Designing a minibinder against a DUF1987 domain-containing protein

A threonine at the start of a helix marks the heart of this site, with an acidic loop on one side and aromatic and charged side chains on the other. It belongs to the target, a DUF1987 domain-containing protein from Catalimonadaceae.

Target sequence: MEPLQIAATPTSPEVQMNAQKGHFILRGVSDEEDALGFYFPLIQWMDNYVQHSQDHTTLDIQLKYFNTASAKALFEIVKRMGVLHKSGKNIEVNWFYDAEDPVLKEDIEQFADLTDVPINVTSGAQLS

Starting binder, a helical protein of 84 residues: GLSEEERDKLERLLRLIRATKDPIERDKPMRRVFILPPDYVDEAYDRKKAELEAAGEYGVGSNRIYQLAIMDFLEEAMRERALQ

Computed backbone of the complex, before any changes:
């Protein structure tokens, strides 16, 4: 399965979807006016991946900001991690926030409360 | 039906949005709408999108459609609460 890679712009995140490693990264800012259009290829990519996934899959989210439509798209992405989890595969979802942004932390925690997918909410400026 | 706790959260959210004048900063509290079950959010989005298309407004970005749908939903919820 080919990786999906998108370079960051001022309004859209860097995307790294690596099927062989089972490691997905969203990093930067998610403020596209048509965020659902931006994320649709990622969601389609994940629908294919879940059929032939690795035994362990990690999703790392480090967004300094995400707009309302991006939040919906992120919920759909996390649901696909949930498909893996319910099928018995190992998953890890890490959502990083800037410790200087408590509003962002609260938003991520409320998001995590809406899903039965376990999410590690972690302070950090950037993915390591 | 929304629970009383959910309605209290929506009331606080609407007050925060109304108090925020900068359009960029107003979007930050709007994304908290996901305190609602996803079905309510999806239904509100679909209704607003259909309304815009019926008025001849095509190509409106999904974030703007969400913002408009959320404000309509929040304002209607507050109006219904005030009538009780």
């Amino acid at each position: 399965m080919e990786p999906l890679q998108i370079a960051a712009t001022p309004t859209s995140p860097e995307v790294q979807m690596n099927a062989q490693k089972g490691h997905f990264i969203l990093r930067g800012v998610s403020d596209e006016e048509d965020a659902l259009g931006f994320y649709f290829p990622l969601i389609q990519w994940m629908d294919n991946y879940v059929q032939h996934s690795q035994d362990h899959t990690t999703l790392d989210i480090q967004l300094k900001y995400f707009n309302t439509a991006s939040a919906k798209a992120l919920f759909e992405i996390v649901k696909r991690m949930g498909v893996l989890h319910k099928s018995g595969k190992n998953i890890e979802v890490n959502w990083f926030y800037d410790a200087e942004d408590p509003v962002l932390k609260e938003d991520i925690e409320q998001f995590a409360d809406l899903t039965d997918v376990p999410i590690n909410v972690t302070s950090g400026a950037q993915l390591s | 039906g929304l629970s009383e706790e959910e309605r209290d959260k929506l009331e606080r959210l609407l007050r925060l949005i109304r108090a925020t004048k900068d359009p960029i900063e107003r979007d930050k509290p709007m994304r908290r709408v996901f305190i609602l079950p996803p079905d309510y959010v999806d239904e509100a989005y679909d209704r607003k999108k259909a309304e815009l298309e019926a008025a001849g407004e095509y190509g409106v970005g999904s974030n703007r459609i969400y913002q408009l749908a959320i404000m309509d939903f929040l304002e209607e919820a507050m109006r219904e609460r005030a009538l009780q």

Every structure here is predicted, and every binding outcome is deduced from those models rather than measured. Each round makes replacements in the parent sequence, meaning the best binder so far.

What happens when the starting binder receives p.Met30Phe, p.Asn63Arg and p.Tyr66His? The result is a predicted loss. In the parent sequence, Asn63 hydrogen-bonds to the backbone of target Thr68 and Ala69, Tyr66 rests on both, and Met30 only grazes Thr68. The variant cannot be placed reliably, and no single replacement can be blamed.

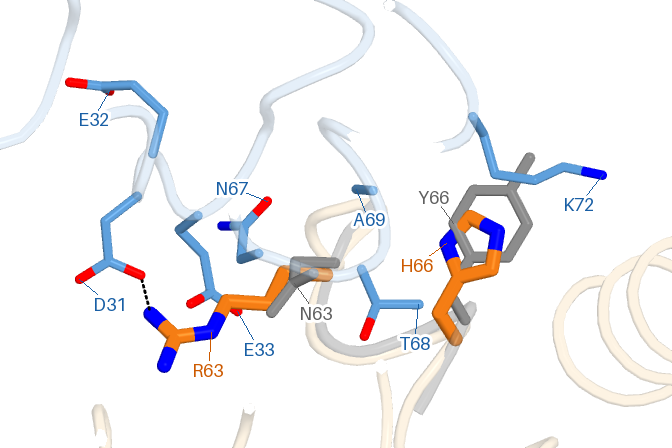
Binder p.Asn63Arg and p.Tyr66His near target Glu33, Thr68, Ala69 and Lys72, with old side chains gray, new ones orange and target residues blue. Only one of the repeated predictions is pictured each time, with dashes for its possible hydrogen bonds; the text follows the consensus of the predictions, so the two can differ.

How do p.Asp27Lys, p.Asp42Asn and p.Arg64Tyr fare? Together they are predicted to weaken binding. Binder Asp27 hydrogen-bonds to target Tyr65 and Thr68, Asp42 forms a salt bridge with target Lys72, and the Arg64 backbone bonds to target Glu33. The new contacts are uncertain, but removing both carboxylates plausibly costs their polar pairings.

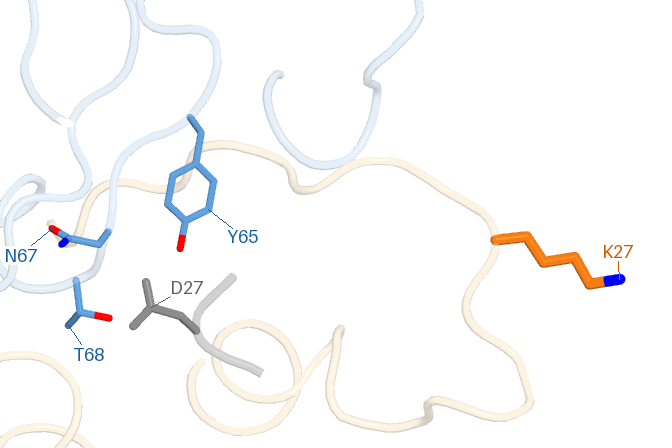
Binder p.Asp27Lys, overlaid on the parent pose, beside target Tyr65, Asn67 and Thr68.

What does p.Ser62Tyr do alone? It is predicted to diminish binding. Binder Ser62 hydrogen-bonds along target Glu33 to Leu36, where a loop becomes a helix. No dependable pose emerges with tyrosine, whose ring probably holds the hydroxyl too far out to reproduce those bonds.

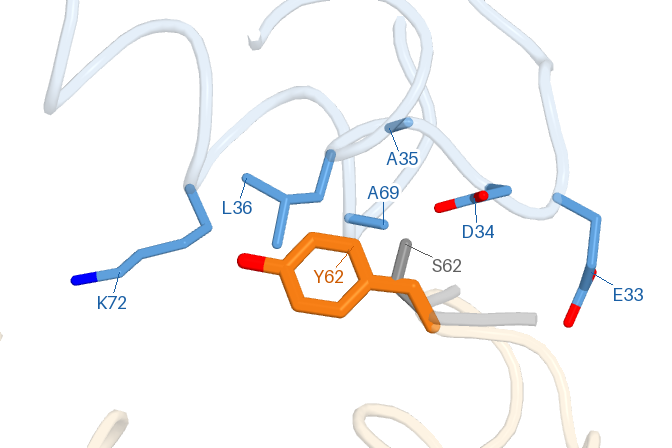
Binder p.Ser62Tyr beside target Glu33, Asp34, Ala35 and Leu36.

What follows from p.Arg32Asn? Predicted binding is about unchanged, and the parent sequence stays. Arg32, on binder helix 2, forms salt bridges with target Glu106 and Asp107. They may contribute little here, although the asparagine variant's placement is unsure.

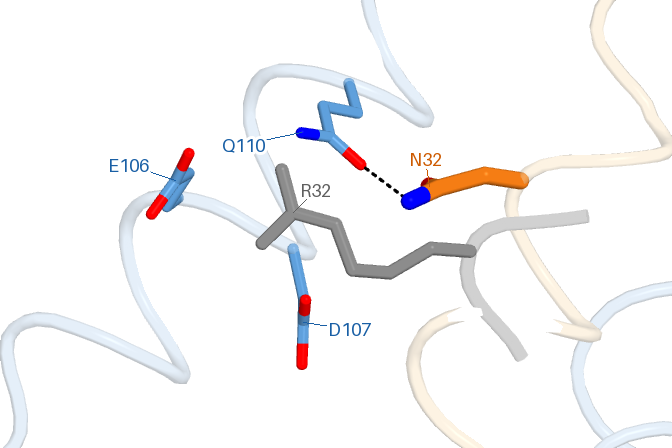
Binder p.Arg32Asn facing target Glu106, Asp107 and Gln110.

How does the binder respond to p.Ile24Val, p.Phe34Tyr and p.Arg64Ile? This round brings a predicted loss. Binder Phe34 lies against target Ala71 and Lys72, Ile24 skims target Tyr65, and Arg64 bonds through its backbone. A hydroxyl on the ring might be costly to bury, but combined replacements and an unresolved pose leave the cause open.

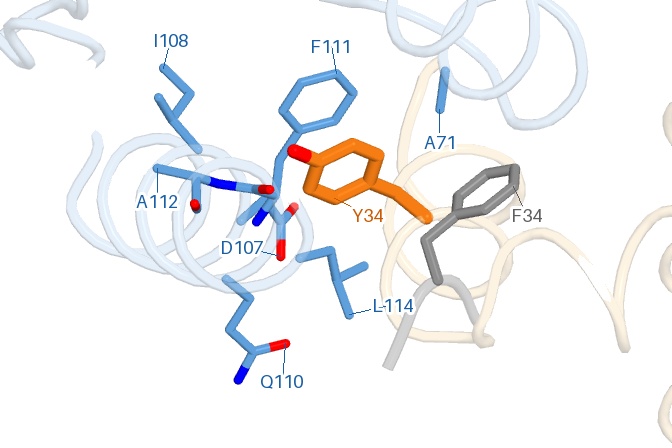
Binder p.Phe34Tyr, overlaid on the parent pose, with target Ala71, Phe111 and Leu114.

What is the effect of p.Asn63Phe? It is predicted to weaken binding. The binder's Asn63 amide meets the backbone of target Thr68 and Ala69. Although the variant has no trustworthy pose, a phenyl ring cannot make such hydrogen bonds, which likely explains the loss.

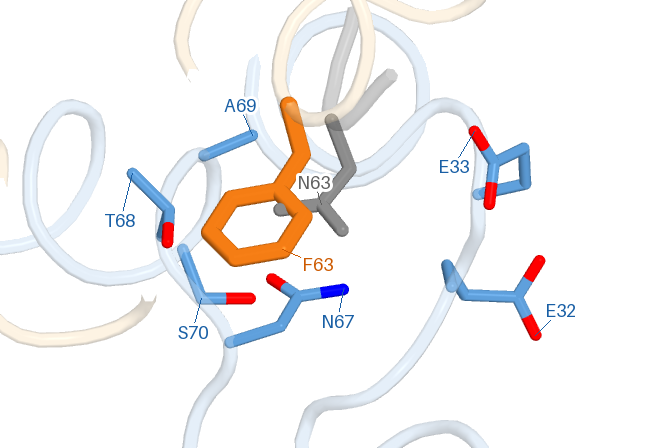
Binder p.Asn63Phe, overlaid on the parent pose, near target Glu33, Asn67, Thr68 and Ala69.

And p.Phe34Lys? A predicted loss follows. The binder's ring normally covers target Ala71 and Lys72. Where lysine would settle is unclear, but it presumably offers poorer packing and brings a positive charge near another.

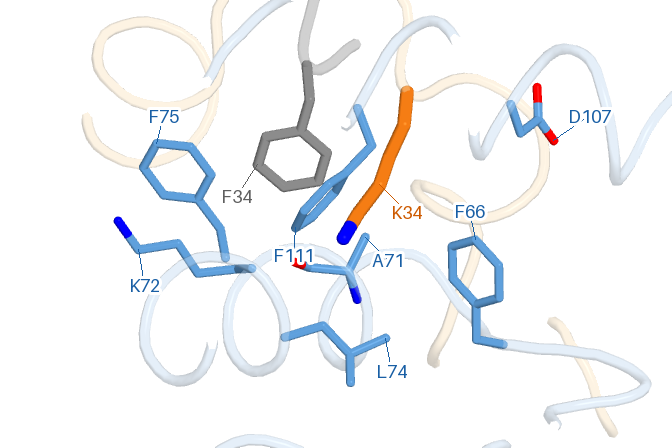
Binder p.Phe34Lys, overlaid on the parent pose, among target Ala71, Lys72, Phe75 and Phe111.

What comes of p.Asp27Leu, p.Asn63Lys and p.Tyr66Ile? The set is predicted to diminish binding. All three original binder residues converge on target Thr68, through hydrogen bonds or ring packing. The variant finds no clear docking position, perhaps because that whole cluster is disturbed at once.

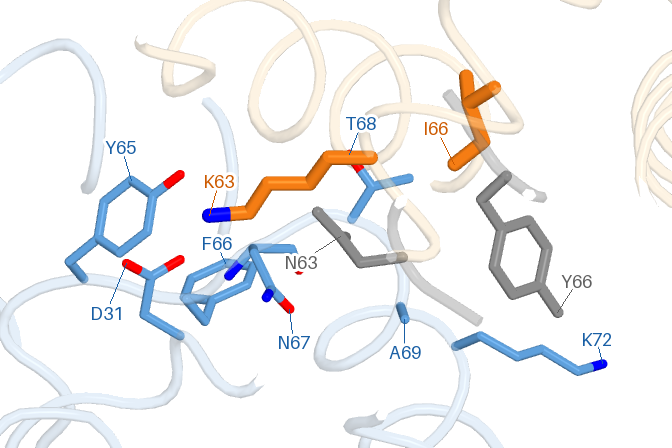
Binder p.Asn63Lys and p.Tyr66Ile, overlaid on the parent pose, near target Asn67, Thr68, Ala69 and Lys72.

Where do p.Arg32Trp, p.Phe34Tyr and p.Leu36Ala lead? They give a predicted loss. Along binder helix 2, they remove the charge facing target Glu106 and Asp107, alter the ring on target Ala71, and trim a leucine that brushes target Leu114. Their shares cannot be separated, and the new geometry is uncertain.

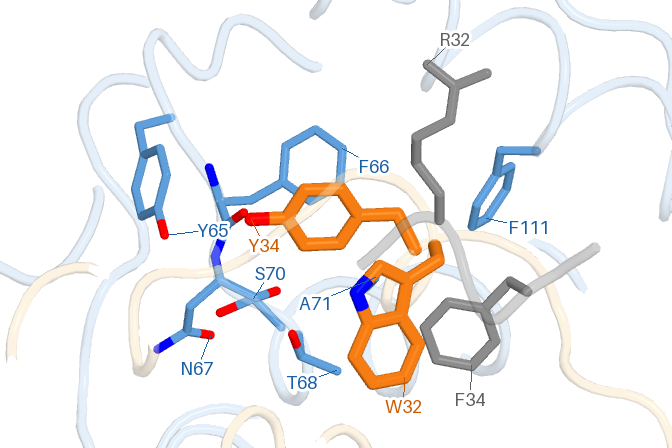
Binder p.Phe34Tyr and p.Arg32Trp, overlaid on the parent pose, with target Phe66, Thr68, Ala71 and Phe111.

What about p.Met30Glu, p.Arg32Met and p.Gly61Glu? These are predicted to weaken binding. Binder Met30 sits at the edge of target Thr68, Arg32 pairs with target acids, and the loop residue Gly61 lies by target Glu33 and Asp34. No firm pose is available, but a more negative binder may suit this acidic surface poorly.

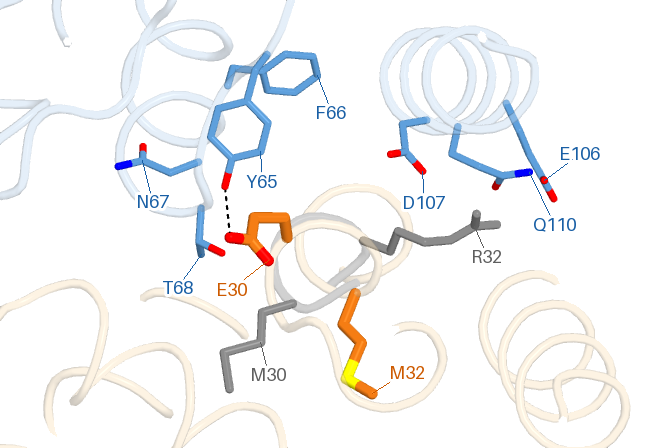
Binder p.Arg32Met and p.Met30Glu near target Thr68, Glu106, Asp107 and Gln110.

How does p.Tyr66Trp compare with the parent sequence? It is a predicted loss. Tyr66, on binder helix 4, nestles among target Leu36, Thr68, Ala69 and Lys72. The broader indole may not fit there, though its contacts cannot be assigned.

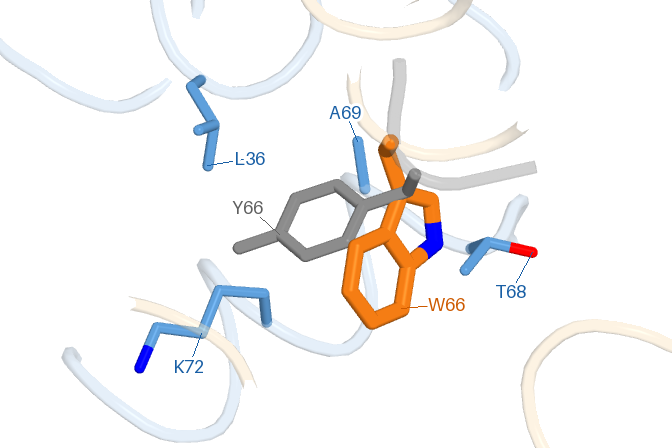
Binder p.Tyr66Trp, overlaid on the parent pose, among target Leu36, Thr68, Ala69 and Lys72.

What does p.Asn63Gln bring? It is predicted to strengthen binding greatly, and the variant becomes the parent sequence. Binder Gln63 keeps the hydrogen bonds to the backbone of target Glu33, Thr68 and Ala69, while no longer packing against Ala69. Elsewhere, binder Ile35 gains contact with target Gln110, and binder Pro38 leaves target Phe75. The extra methylene may let the amide reach its partners more comfortably, but the contacts do not explain so large a gain.

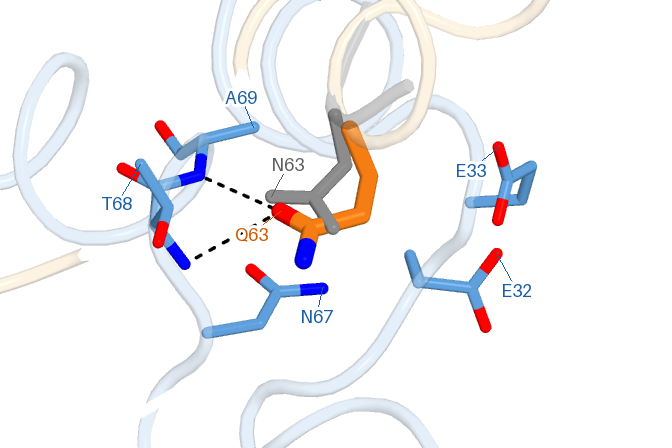
Binder p.Asn63Gln beside target Glu33, Asn67, Thr68 and Ala69.

What happens with p.Gln63Glu? The predicted loss is large, so Gln63 stays. The binder's glutamine lies against target Glu33 and Asn67, whereas the glutamate variant lacks a convincing pose. Since the two side chains are nearly the same shape, repulsion from the target's acidic loop is a likely cause.

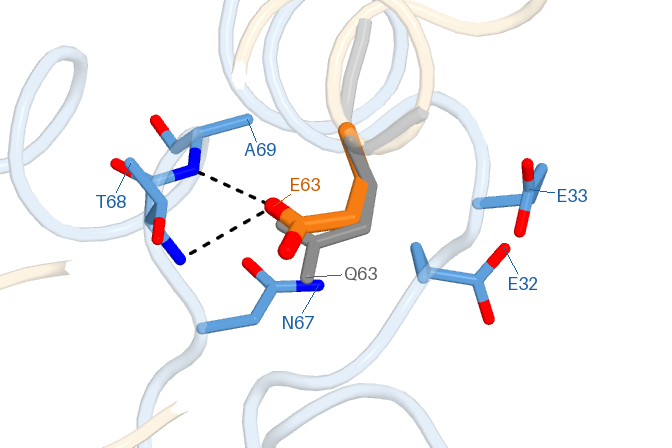
Binder p.Gln63Glu beside target Glu32, Glu33, Asn67 and Thr68.

How do p.Phe34Trp, p.Pro37Ala and p.Ile70Val fare? They are predicted to boost binding greatly, and all three enter the parent sequence. Binder Trp34 still covers target Ala71 and Lys72 and now reaches Phe75 and Phe111. Binder position 37 has no lasting contact before or after, and position 70 gives up a faint touch on target Thr68. Binder Arg31 also gains a salt bridge to target Asp101, while binder Tyr66 leaves target Leu36. Wider aromatic packing is a plausible explanation, but no variant tests tryptophan alone.

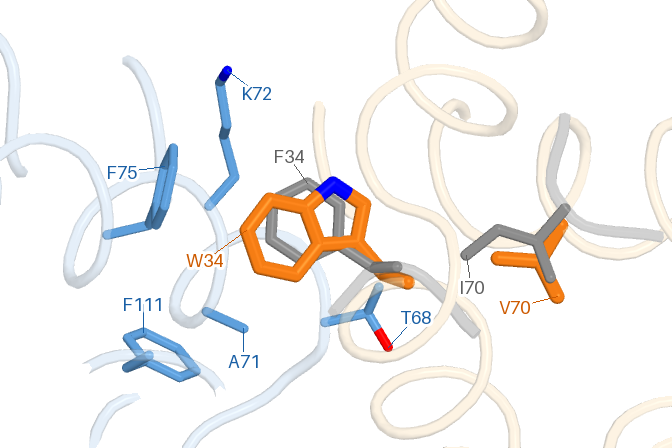
Binder p.Phe34Trp and p.Ile70Val with target Thr68, Ala71, Lys72, Phe75 and Phe111.

What results from p.Arg31Ile, p.Ile35Tyr and p.Ser62Trp? They are predicted to diminish binding sharply. Binder Arg31 lies across target Phe66, Thr68 and Ala71, and binder Ile35 against target Asp107, Gln110 and Phe111. The variant's pose is undetermined. Losing the serine's hydrogen bonds would fit the earlier tyrosine result at position 62, but any of the three could contribute.

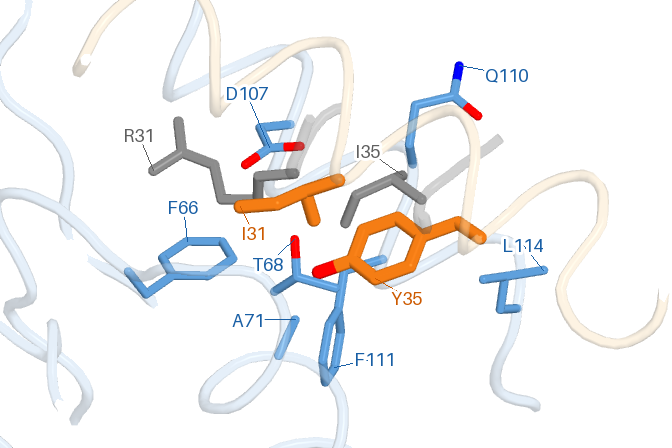
Binder p.Arg31Ile and p.Ile35Tyr near target Phe66, Thr68, Asp107, Gln110 and Phe111.

What does p.Tyr45Leu do? It causes a large predicted loss. Tyr45, on binder helix 3, only brushes target Leu36, and the variant cannot be docked with confidence, so the contacts do not explain this. The ring may support the binder's own fold.

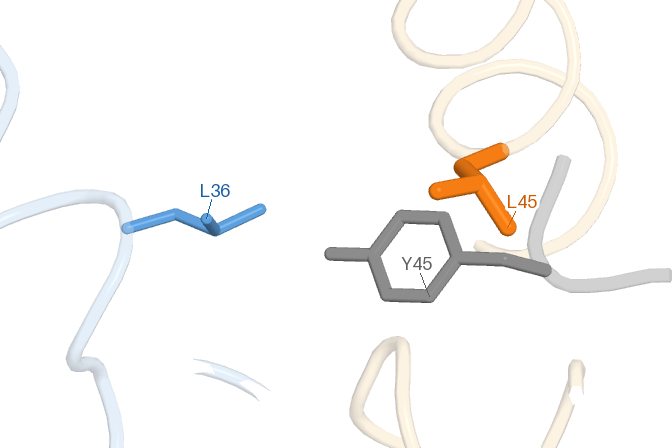
Binder p.Tyr45Leu, overlaid on the parent pose, near target Leu36.

What is the effect of p.Arg31Leu? Predicted binding stays roughly level, and the parent sequence keeps arginine. Binder Leu31 preserves the packing against target Phe66, Thr68 and Ala71 and the backbone bond to Thr68, but loses the Phe66 hydrogen bond and Asp101 salt bridge. Binder Trp34 gains target Leu114, while binder Arg32 loses its bridge to target Glu106 and binder Ile35 leaves target Asp107. Packing may therefore matter more than charge at position 31.

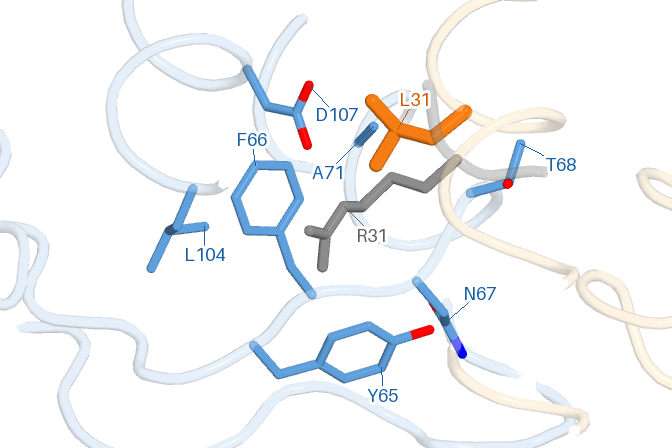
Binder p.Arg31Leu among target Phe66, Thr68, Ala71 and Asp107.

The best design overall carries p.Phe34Trp, p.Pro37Ala, p.Asn63Gln and p.Ile70Val. It shows a large predicted gain over the start, with a confidently modelled interface.

Final binder sequence: GLSEEERDKLERLLRLIRATKDPIERDKPMRRVWILAPDYVDEAYDRKKAELEAAGEYGVGSQRIYQLAVMDFLEEAMRERALQ

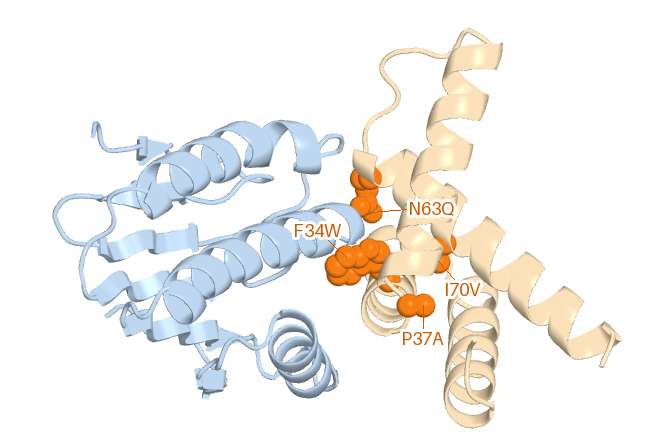
The whole final complex, with the target pale blue, the binder pale orange and side chains that differ from the start as orange spheres.

The predictions favor a binder that meets the target's Thr68 and acidic loop with closely fitted polar groups: a neutral glutamine at binder position 63 and a small serine at 62, with Tyr66 packed alongside. They favor a large nonpolar ring at binder position 34, where the best design's tryptophan reaches target Phe75 and Phe111. They also favor keeping binder Tyr45, despite its faint contact.

Binder Asp27, Ile35 and Asp42 look worth preserving, though each is changed only in combination. Binder position 31 tolerates a leucine that keeps its packing, and position 32 tolerates asparagine in the starting design. The predictions argue against a negative charge or phenyl ring at binder position 63, bulk at 62, lysine at 34, tryptophan at 66 and leucine at 45.